The target is a YdhR family protein from Actinomycetota.

Target sequence: MHAIMITFDLVDMSPERYARVSAELAPSFAAVPGLLTKLWLSDVDHTRRGGLYLFTDAPSADSFLASALARSVAQNPHFGDLNVQRFAVDETATALTQPGITVVPAPVTT

Starting nanobody (VHH) sequence, numbered sequentially along the chain: QVQLQESGGGLVQPGGSLRLSCAASGTSYGFLLLGWYRQAPGKERELVASIAVDGGTKYAESVEGRFTISRDNVKNTLYLQMNSLKPEDTAMYYCRDEISESWGQGTQVTVSS

Folding the sequences together gives this model.
């Protein structure tokens, strides 16, 4: 499994506007090949946003980062100070905290 | 910066069809999320349909199954195919870039009963 964390500041976009845009984009992210789950992230003030993406494998994560969806987010000036971090999942240690489950999306709280 | 120009509106009979177009330009970063809105006289502007850059769509309940949103990412053109038109579909139709909140000037659709 492979994890990607993408974070950014909202530029000339309110937190409420971002929430509406996110709801409209959610089906597109849910349809990303090899994406097991996306945790939608927000800071305390709701002005730095992002996602933690869990992919089945590294090629799926690579394909997402090359996608029109990912590029449109990364190149858009309304998403400033964009940071991308990529991790291989330590599956041995992860299994110790999730016995009997391969991957289960955490409940989203807003 | 973002420029949106609608076309393809007109007068149509109930049960007829129209295809609206919106030419989008004015940015190098493309259009992540585009939408069609409509405003009937004396009513608030309402979302009709939206489409993401990857083709993901959302429709208002009142138009689902009758209207189809699509886009051409090479031409940056947004489309709305409107079938089985009803008099209540009569409105000014607007194209919007949801990220920049830019609006087009609108194109009139009139369905005469």
């Amino acid at each position: 499994m492979h994890a990607i964390m993408i974070t950014f500041d909202l530029v000339d976009m309110s937190p409420e506007r971002y929430a509406r845009v996110s709801a409209e984009l959610a089906p597109s992210f849910a349809a990303v090949p090899g994406l097991l789950t996306k945790l939608w992230l927000s800071d305390v003030d709701h002005t730095r946003r992002g996602g933690l993406y869990l992919f089945t494998d590294a090629p799926s994560a690579d394909s997402f980062l090359a996608s029109a969806l990912a590029r449109s987010v990364a190149q858009n000036p309304h998403f400033g100070d964009l940071n991308v971090q990529r991790f291989a999942v330590d599956e041995t240690a992860t299994a110790l905290t999730q016995p009997g489950i391969t991957v289960v999306p955490a409940p989203v709280t807003t | 910066q973002v420029q949106l120009q609608e076309s393809g509106g007109g007068l149509v009979q109930p049960g007829g069809s129209l295809r609206l177009s919106c030419a989008a330009s004015g940015t190098s970063y493309g259009f992540l999320l585009l939408g069609w809105y409509r405003q009937a006289p004396g009513k608030e502007r309402e979302l009709v349909a939206s489409i993401a850059v990857d083709g993901g769509t959302k429709y208002a309940e009142s138009v689902e199954g009758r209207f189809t949103i699509s886009r051409d990412n090479v031409k940056n053109t947004l489309y709305l195919q409107m079938n089985s038109l009803k008099p209540e579909d009569t409105a000014m139709y607007y194209c919007r870039d949801e990220i920049s909140e830019s609006w087009g000037q609108g194109t009139q659709v009139t369905v005469s009963s």

Nothing here is measured in the laboratory: both the structures and the effects on binding are computed predictions.

Q: The starting nanobody is the first template, the design on which edits are made. It has no reliable placement on the target, so its CDR1 residue Leu32 has no assignable contacts. What does p.Leu32Ile do?

A: The mutant is a poorer predicted binder, and Leu32 stays. It cannot be placed reliably either, so contacts offer no explanation.

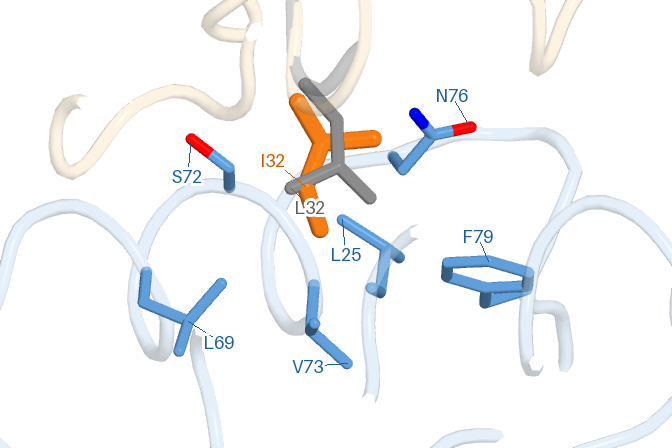
The p.Leu32Ile site, with the old side chain gray, the new one orange, and target residues including Leu25, Ser72 and Val73 blue. Here and below, any dashes link polar atoms that lie close in one sampled model; the description keeps to bonds found in a majority of the models.

Q: Gly56, in the nanobody's CDR2, likewise has no assignable partners. How does p.Gly56Ile fare?

A: The modelled interface improves greatly, and this mutant becomes the template. Ile56 rests against the target's Pro27 and Ser28. A hydrophobic side chain probably gains a foothold on the proline ring that glycine cannot provide, and it may also stiffen the loop.

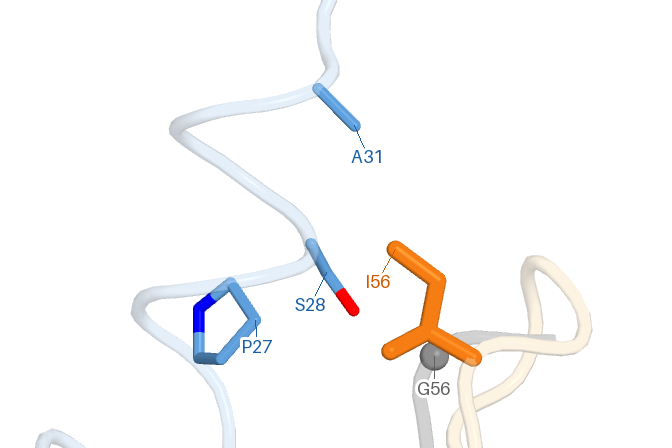
The p.Gly56Ile edit beside target Pro27, Ser28 and Ala31.

Q: In CDR3, Ile99 lies against the target's Val21 and His78. What follows from p.Ile99Trp?

A: This edit is expected to hurt badly, so Ile99 is kept. The nanobody no longer has a dependable position on the target, perhaps because the broad, rigid indole cannot fit where isoleucine does.

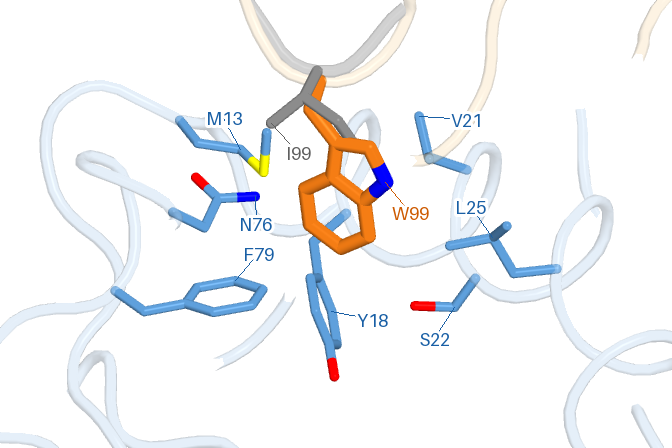
The p.Ile99Trp edit among target residues including Met13, Val21 and Phe79.

Q: The template's Ile56 contacts target Pro27 and Ser28. What is the effect of p.Ile56Met?

A: Predicted binding is essentially unchanged, and the template retains isoleucine. Met56 reaches the same target residues, suggesting that this patch accepts either a branched or a flexible nonpolar side chain.

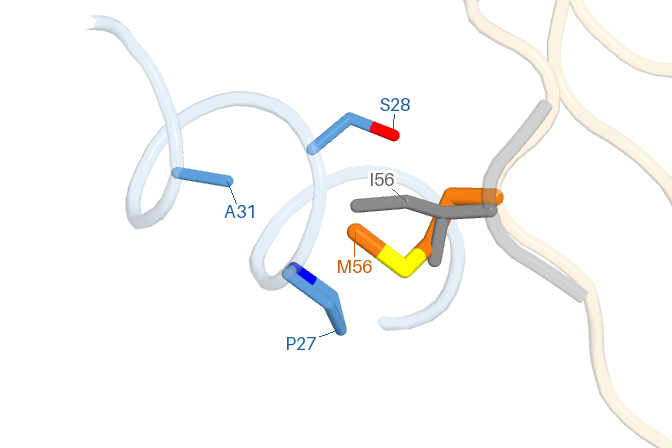
The p.Ile56Met edit with target Pro27, Ser28 and Ala31.

Q: Asp54 in CDR2 sits against the target's Ser28 and hydrogen-bonds to it. How does p.Asp54Pro compare?

A: It is a much poorer predicted binder and is set aside. No trustworthy binding arrangement emerges. Proline's side chain cannot make the hydrogen bond, and its constrained backbone may also distort the loop.

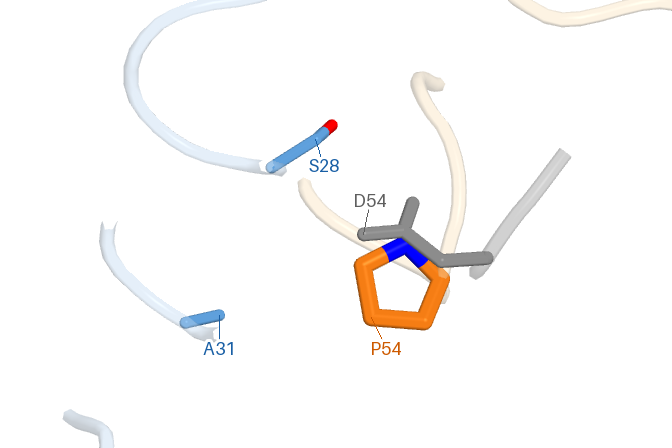
The p.Asp54Pro edit near target Ser28 and Ala31.

Q: Tyr29 in CDR1 lies along the target's Gln75, Asn76 and Pro77. What happens with p.Tyr29Val?

A: The modelled interface deteriorates sharply, and Tyr29 remains. The mutant's placement is uncertain. Valine is probably too short to cover the surface that the aromatic ring spans, where a target helix gives way to a loop.

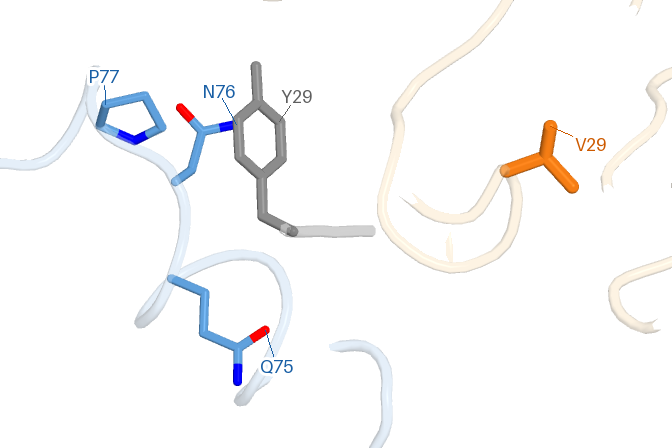
The p.Tyr29Val mutant laid onto the template's pose, with target Gln75, Asn76 and Pro77.

Q: In the current template, Leu32 nestles against target Leu25, Ser72 and Val73. What does p.Leu32Tyr bring?

A: A far poorer predicted binder results, so leucine stays. The complex cannot be modelled with confidence. A large ring with a polar tip plausibly fits badly against this mostly nonpolar patch of helical residues.

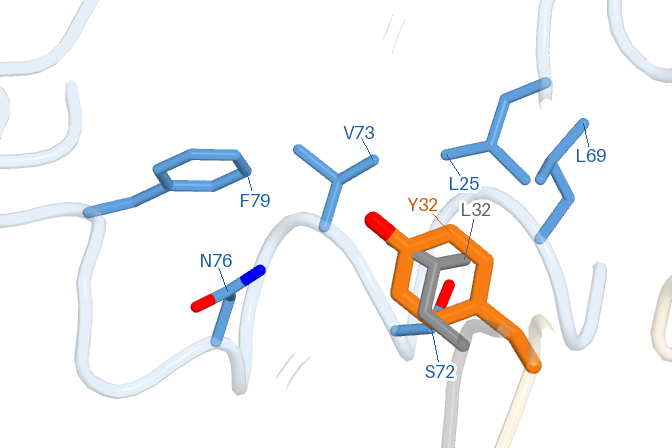
The p.Leu32Tyr edit amid target residues including Leu25, Ser72 and Val73.

Q: Gly30 in CDR1 makes no consistent contact with the target. How does p.Gly30Leu turn out?

A: The mutant is a better predicted binder and becomes the template, now carrying Leu30 and Ile56. Leu30 only grazes target Ala68, Arg71, Ser72 and Gln75. Elsewhere, the nanobody's Leu32, Val53 and Ser100 gain contacts with the target's Phe79, Ser72 and His78, respectively, while its Ser50 loses a hydrogen bond to target Glu24. The benefit may come more from a subtle reseating of the nanobody than from leucine's own contacts.

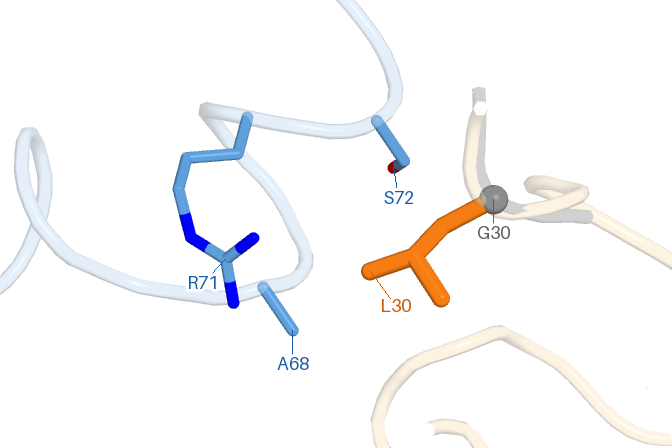
The p.Gly30Leu edit beside target Ala68, Arg71 and Ser72.

Q: Glu98 in CDR3 just brushes the target's Val21. What comes of reversing its charge with p.Glu98Arg?

A: The reversal is expected to hurt and is not kept. Arg98 does form a salt bridge with target Glu24, so its contacts do not explain the result. One possibility is that added positive charge is unwelcome near the target's Arg17 and Arg20.

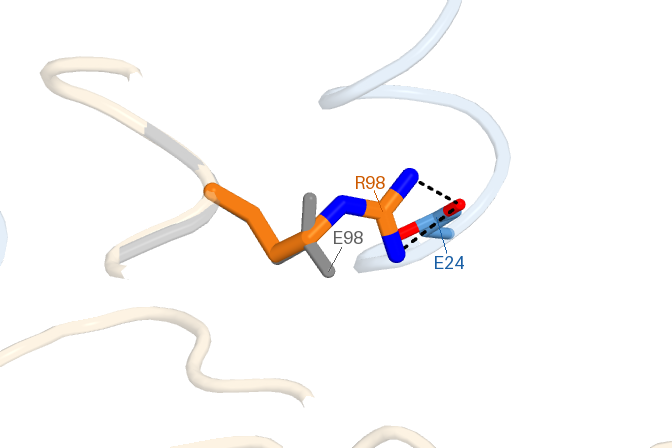
The p.Glu98Arg edit with target Glu24.

Q: The nanobody's Leu32 now touches target Phe79 as well as Leu25, Ser72 and Val73. What does p.Leu32Ile do in this setting?

A: The modelled interface deteriorates markedly, and the template stands. Ile32 still meets target Leu25 and Ser72 but misses Val73 and Phe79. The nanobody's Val53 and Ser100 also lose their packing with target Ser72 and His78. Its Glu98 gains a backbone hydrogen bond to target Arg17, but its Arg96 comes close to that same positive residue. Branching nearer the backbone probably spoils the fit and shifts the interface.

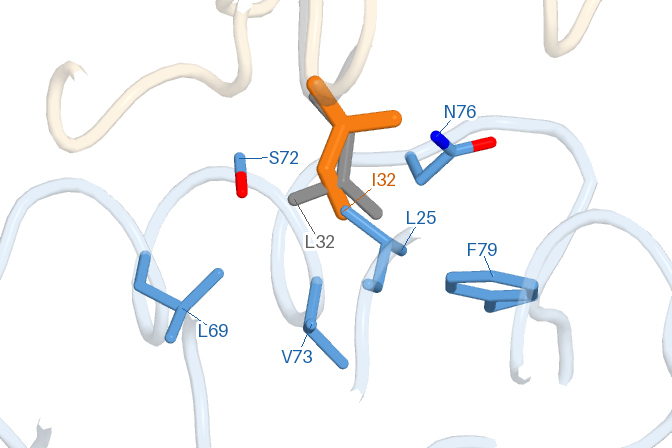
The p.Leu32Ile edit with target residues including Leu25, Val73 and Phe79.

Q: The template's Asp54 still leans on target Ser28 and shares a hydrogen bond with it. What about p.Asp54Gly?

A: This mutant is a far poorer predicted binder, and aspartate is retained. Gly54 has no lasting contact with the target. Removing the side chain likely costs a polar anchor and may loosen CDR2.

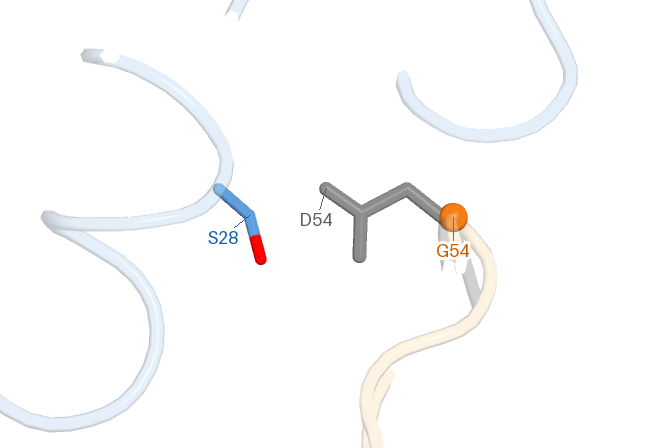
The p.Asp54Gly edit next to target Ser28.

Q: Val53 in CDR2 presses against the target's Ala68, Leu69 and Ser72. How does p.Val53Arg fare?

A: The edit is expected to hurt severely and is dropped. The mutant finds no convincing position on the target. A long, charged side chain is probably hard to accommodate against this largely nonpolar helix face.

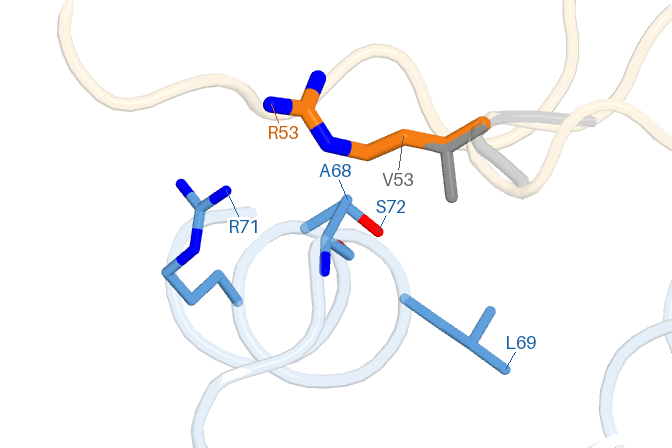
The p.Val53Arg mutant laid onto the template's pose, with target Ala68, Leu69, Arg71 and Ser72.

Q: With the nanobody's Leu32 contacting target Leu25, Ser72, Val73 and Phe79, what is the result of p.Leu32Val?

A: The result is a much poorer predicted binder, so Leu32 stays. Its binding geometry is unresolved. Valine branches near the backbone like isoleucine and is shorter, so it probably cannot fill the space that leucine occupies.

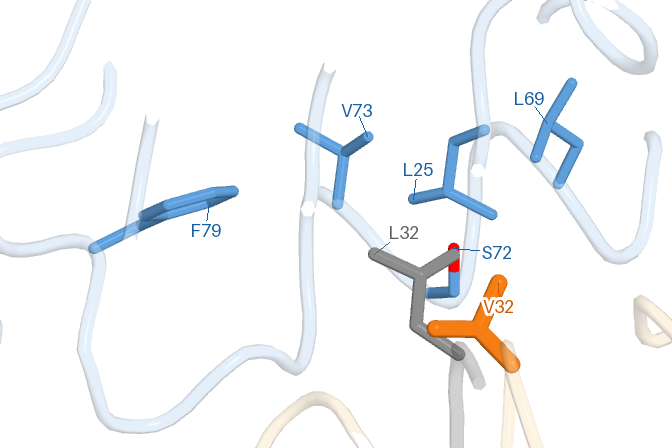
The p.Leu32Val edit among target Leu25, Leu69, Ser72, Val73 and Phe79.

Q: Ser50 in CDR2 makes only glancing contact with the target's Glu24. What does p.Ser50Tyr do?

A: The modelled interface deteriorates greatly, leaving the template as it is. No reliable arrangement of the complex remains. The bulky, rigid ring may hold the two surfaces apart.

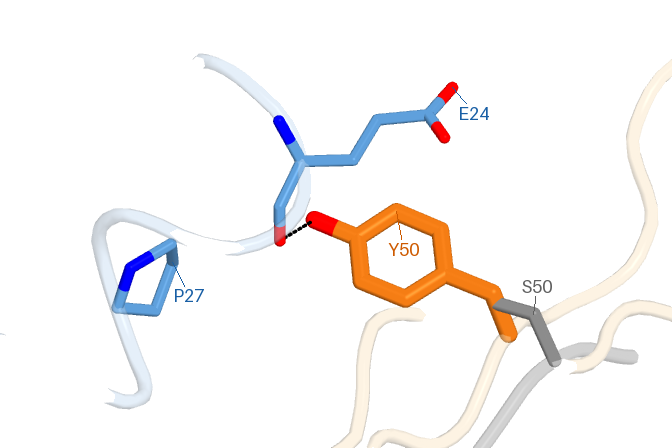
The p.Ser50Tyr edit near target Glu24 and Pro27.

Q: Starting from the same light touch between nanobody Ser50 and target Glu24, how does p.Ser50Leu compare?

A: This edit is expected to help, and it joins Leu30 and Ile56 in the new template. Leu50 settles against target Glu24. Glutamate has a nonpolar stretch below its charged tip, and leucine may be large enough to reach it without the crowding inferred for tyrosine.

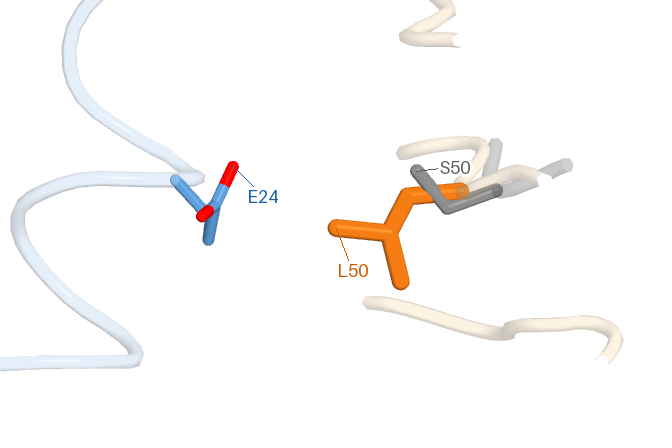
The p.Ser50Leu edit beside target Glu24.

Q: Ser100 in CDR3 rests on the target's His78. What follows from p.Ser100Tyr?

A: The mutant is a much poorer predicted binder, and serine is kept. Tyr100 lies against target Pro77 instead of His78, and the nanobody's Leu32 loses target Phe79. The larger residue seems to disturb how the nanobody sits against this target loop.

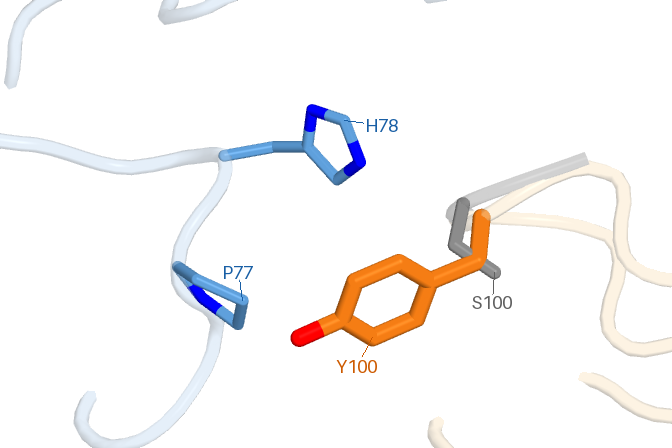
The p.Ser100Tyr edit with target Pro77 and His78.

Q: In the template carrying Leu30, Leu50 and Ile56, Leu32 meets target Leu25, Ser72, Val73 and Phe79. What does p.Leu32Tyr do here?

A: Once more it is expected to hurt a great deal, and it is not adopted. The mutant cannot be positioned with any certainty, which suggests that the intervening edits have not made room for tyrosine.

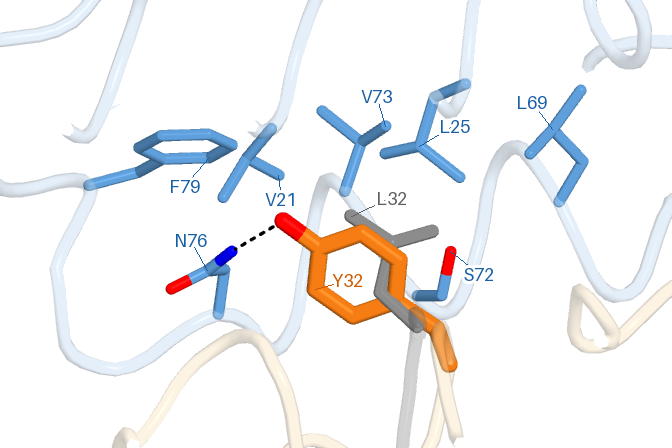
The p.Leu32Tyr edit with target residues including Leu25, Ser72, Val73 and Phe79.

Q: The nanobody's Asp54 keeps its packing and hydrogen bond with target Ser28. How does p.Asp54Ile turn out?

A: The modelled interface deteriorates substantially, so Asp54 stays. Ile54 contacts target Ser28 and Leu69, and nanobody Leu30 gains packing with target Ser72, but the hydrogen bond is gone. Taken with the proline and glycine mutants, this points to a polar interaction that extra nonpolar contact does not replace.

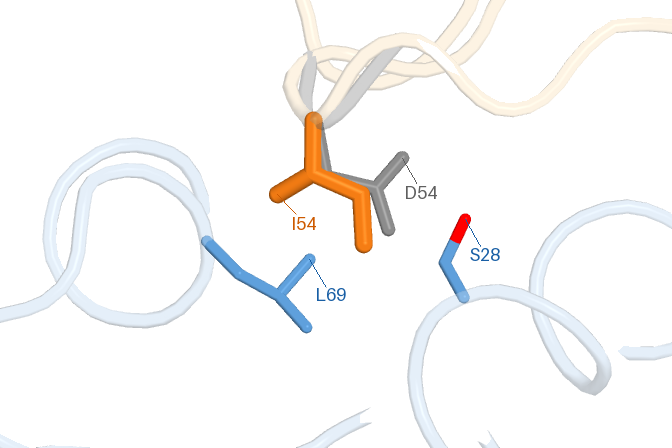
The p.Asp54Ile edit beside target Ser28 and Leu69.

The best design overall is p.Gly30Leu/p.Ser50Leu/p.Gly56Ile, a far better predicted binder than the starting nanobody, with a confidently modelled interface.

Its sequence: QVQLQESGGGLVQPGGSLRLSCAASGTSYLFLLLGWYRQAPGKERELVALIAVDGITKYAESVEGRFTISRDNVKNTLYLQMNSLKPEDTAMYYCRDEISESWGQGTQVTVSS

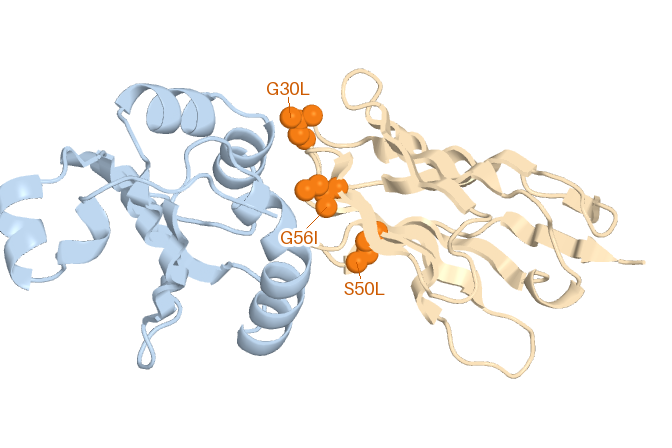
The whole final complex, with the target pale blue, the nanobody pale orange and the side chains that differ from the start as orange spheres.

Against this target, the predictions favor closely fitted aliphatic side chains on the helices. The nanobody's Leu32 meets target Leu25, Ser72, Val73 and Phe79, and isoleucine, valine and tyrosine all fall short of it. Its compact Val53 lies on target Ala68, Leu69 and Ser72, while its Ile99 fits among target Met13, Val21, Asn76, His78 and Phe79. Its Leu33, which is not varied, touches target Glu24 and Leu25.

Around that core, the predictions favor medium-sized nonpolar residues at nanobody positions 30, 50 and 56. Isoleucine or methionine at 56 covers target Pro27, Leu50 rests on target Glu24, and Leu30 touches target Ala68 and makes a backbone hydrogen bond to target Gln75. Near the target's loop, the preferred nanobody residues are an aromatic Tyr29 against target Gln75 and Pro77 and a small Ser100 against target His78.

The best-supported polar contact is the hydrogen bond from nanobody Asp54 to target Ser28. The model also shows salt bridges from nanobody Lys58 and Glu101 to target Glu24 and Arg17, respectively, and a possible repulsion between nanobody Arg96 and target Arg20, though no edit tests these. The predictions disfavor large aromatics at nanobody positions 32, 50, 99 and 100, arginine at 53 or 98, shortening Tyr29 to valine, and giving up the Asp54 hydrogen bond, even in exchange for more packing.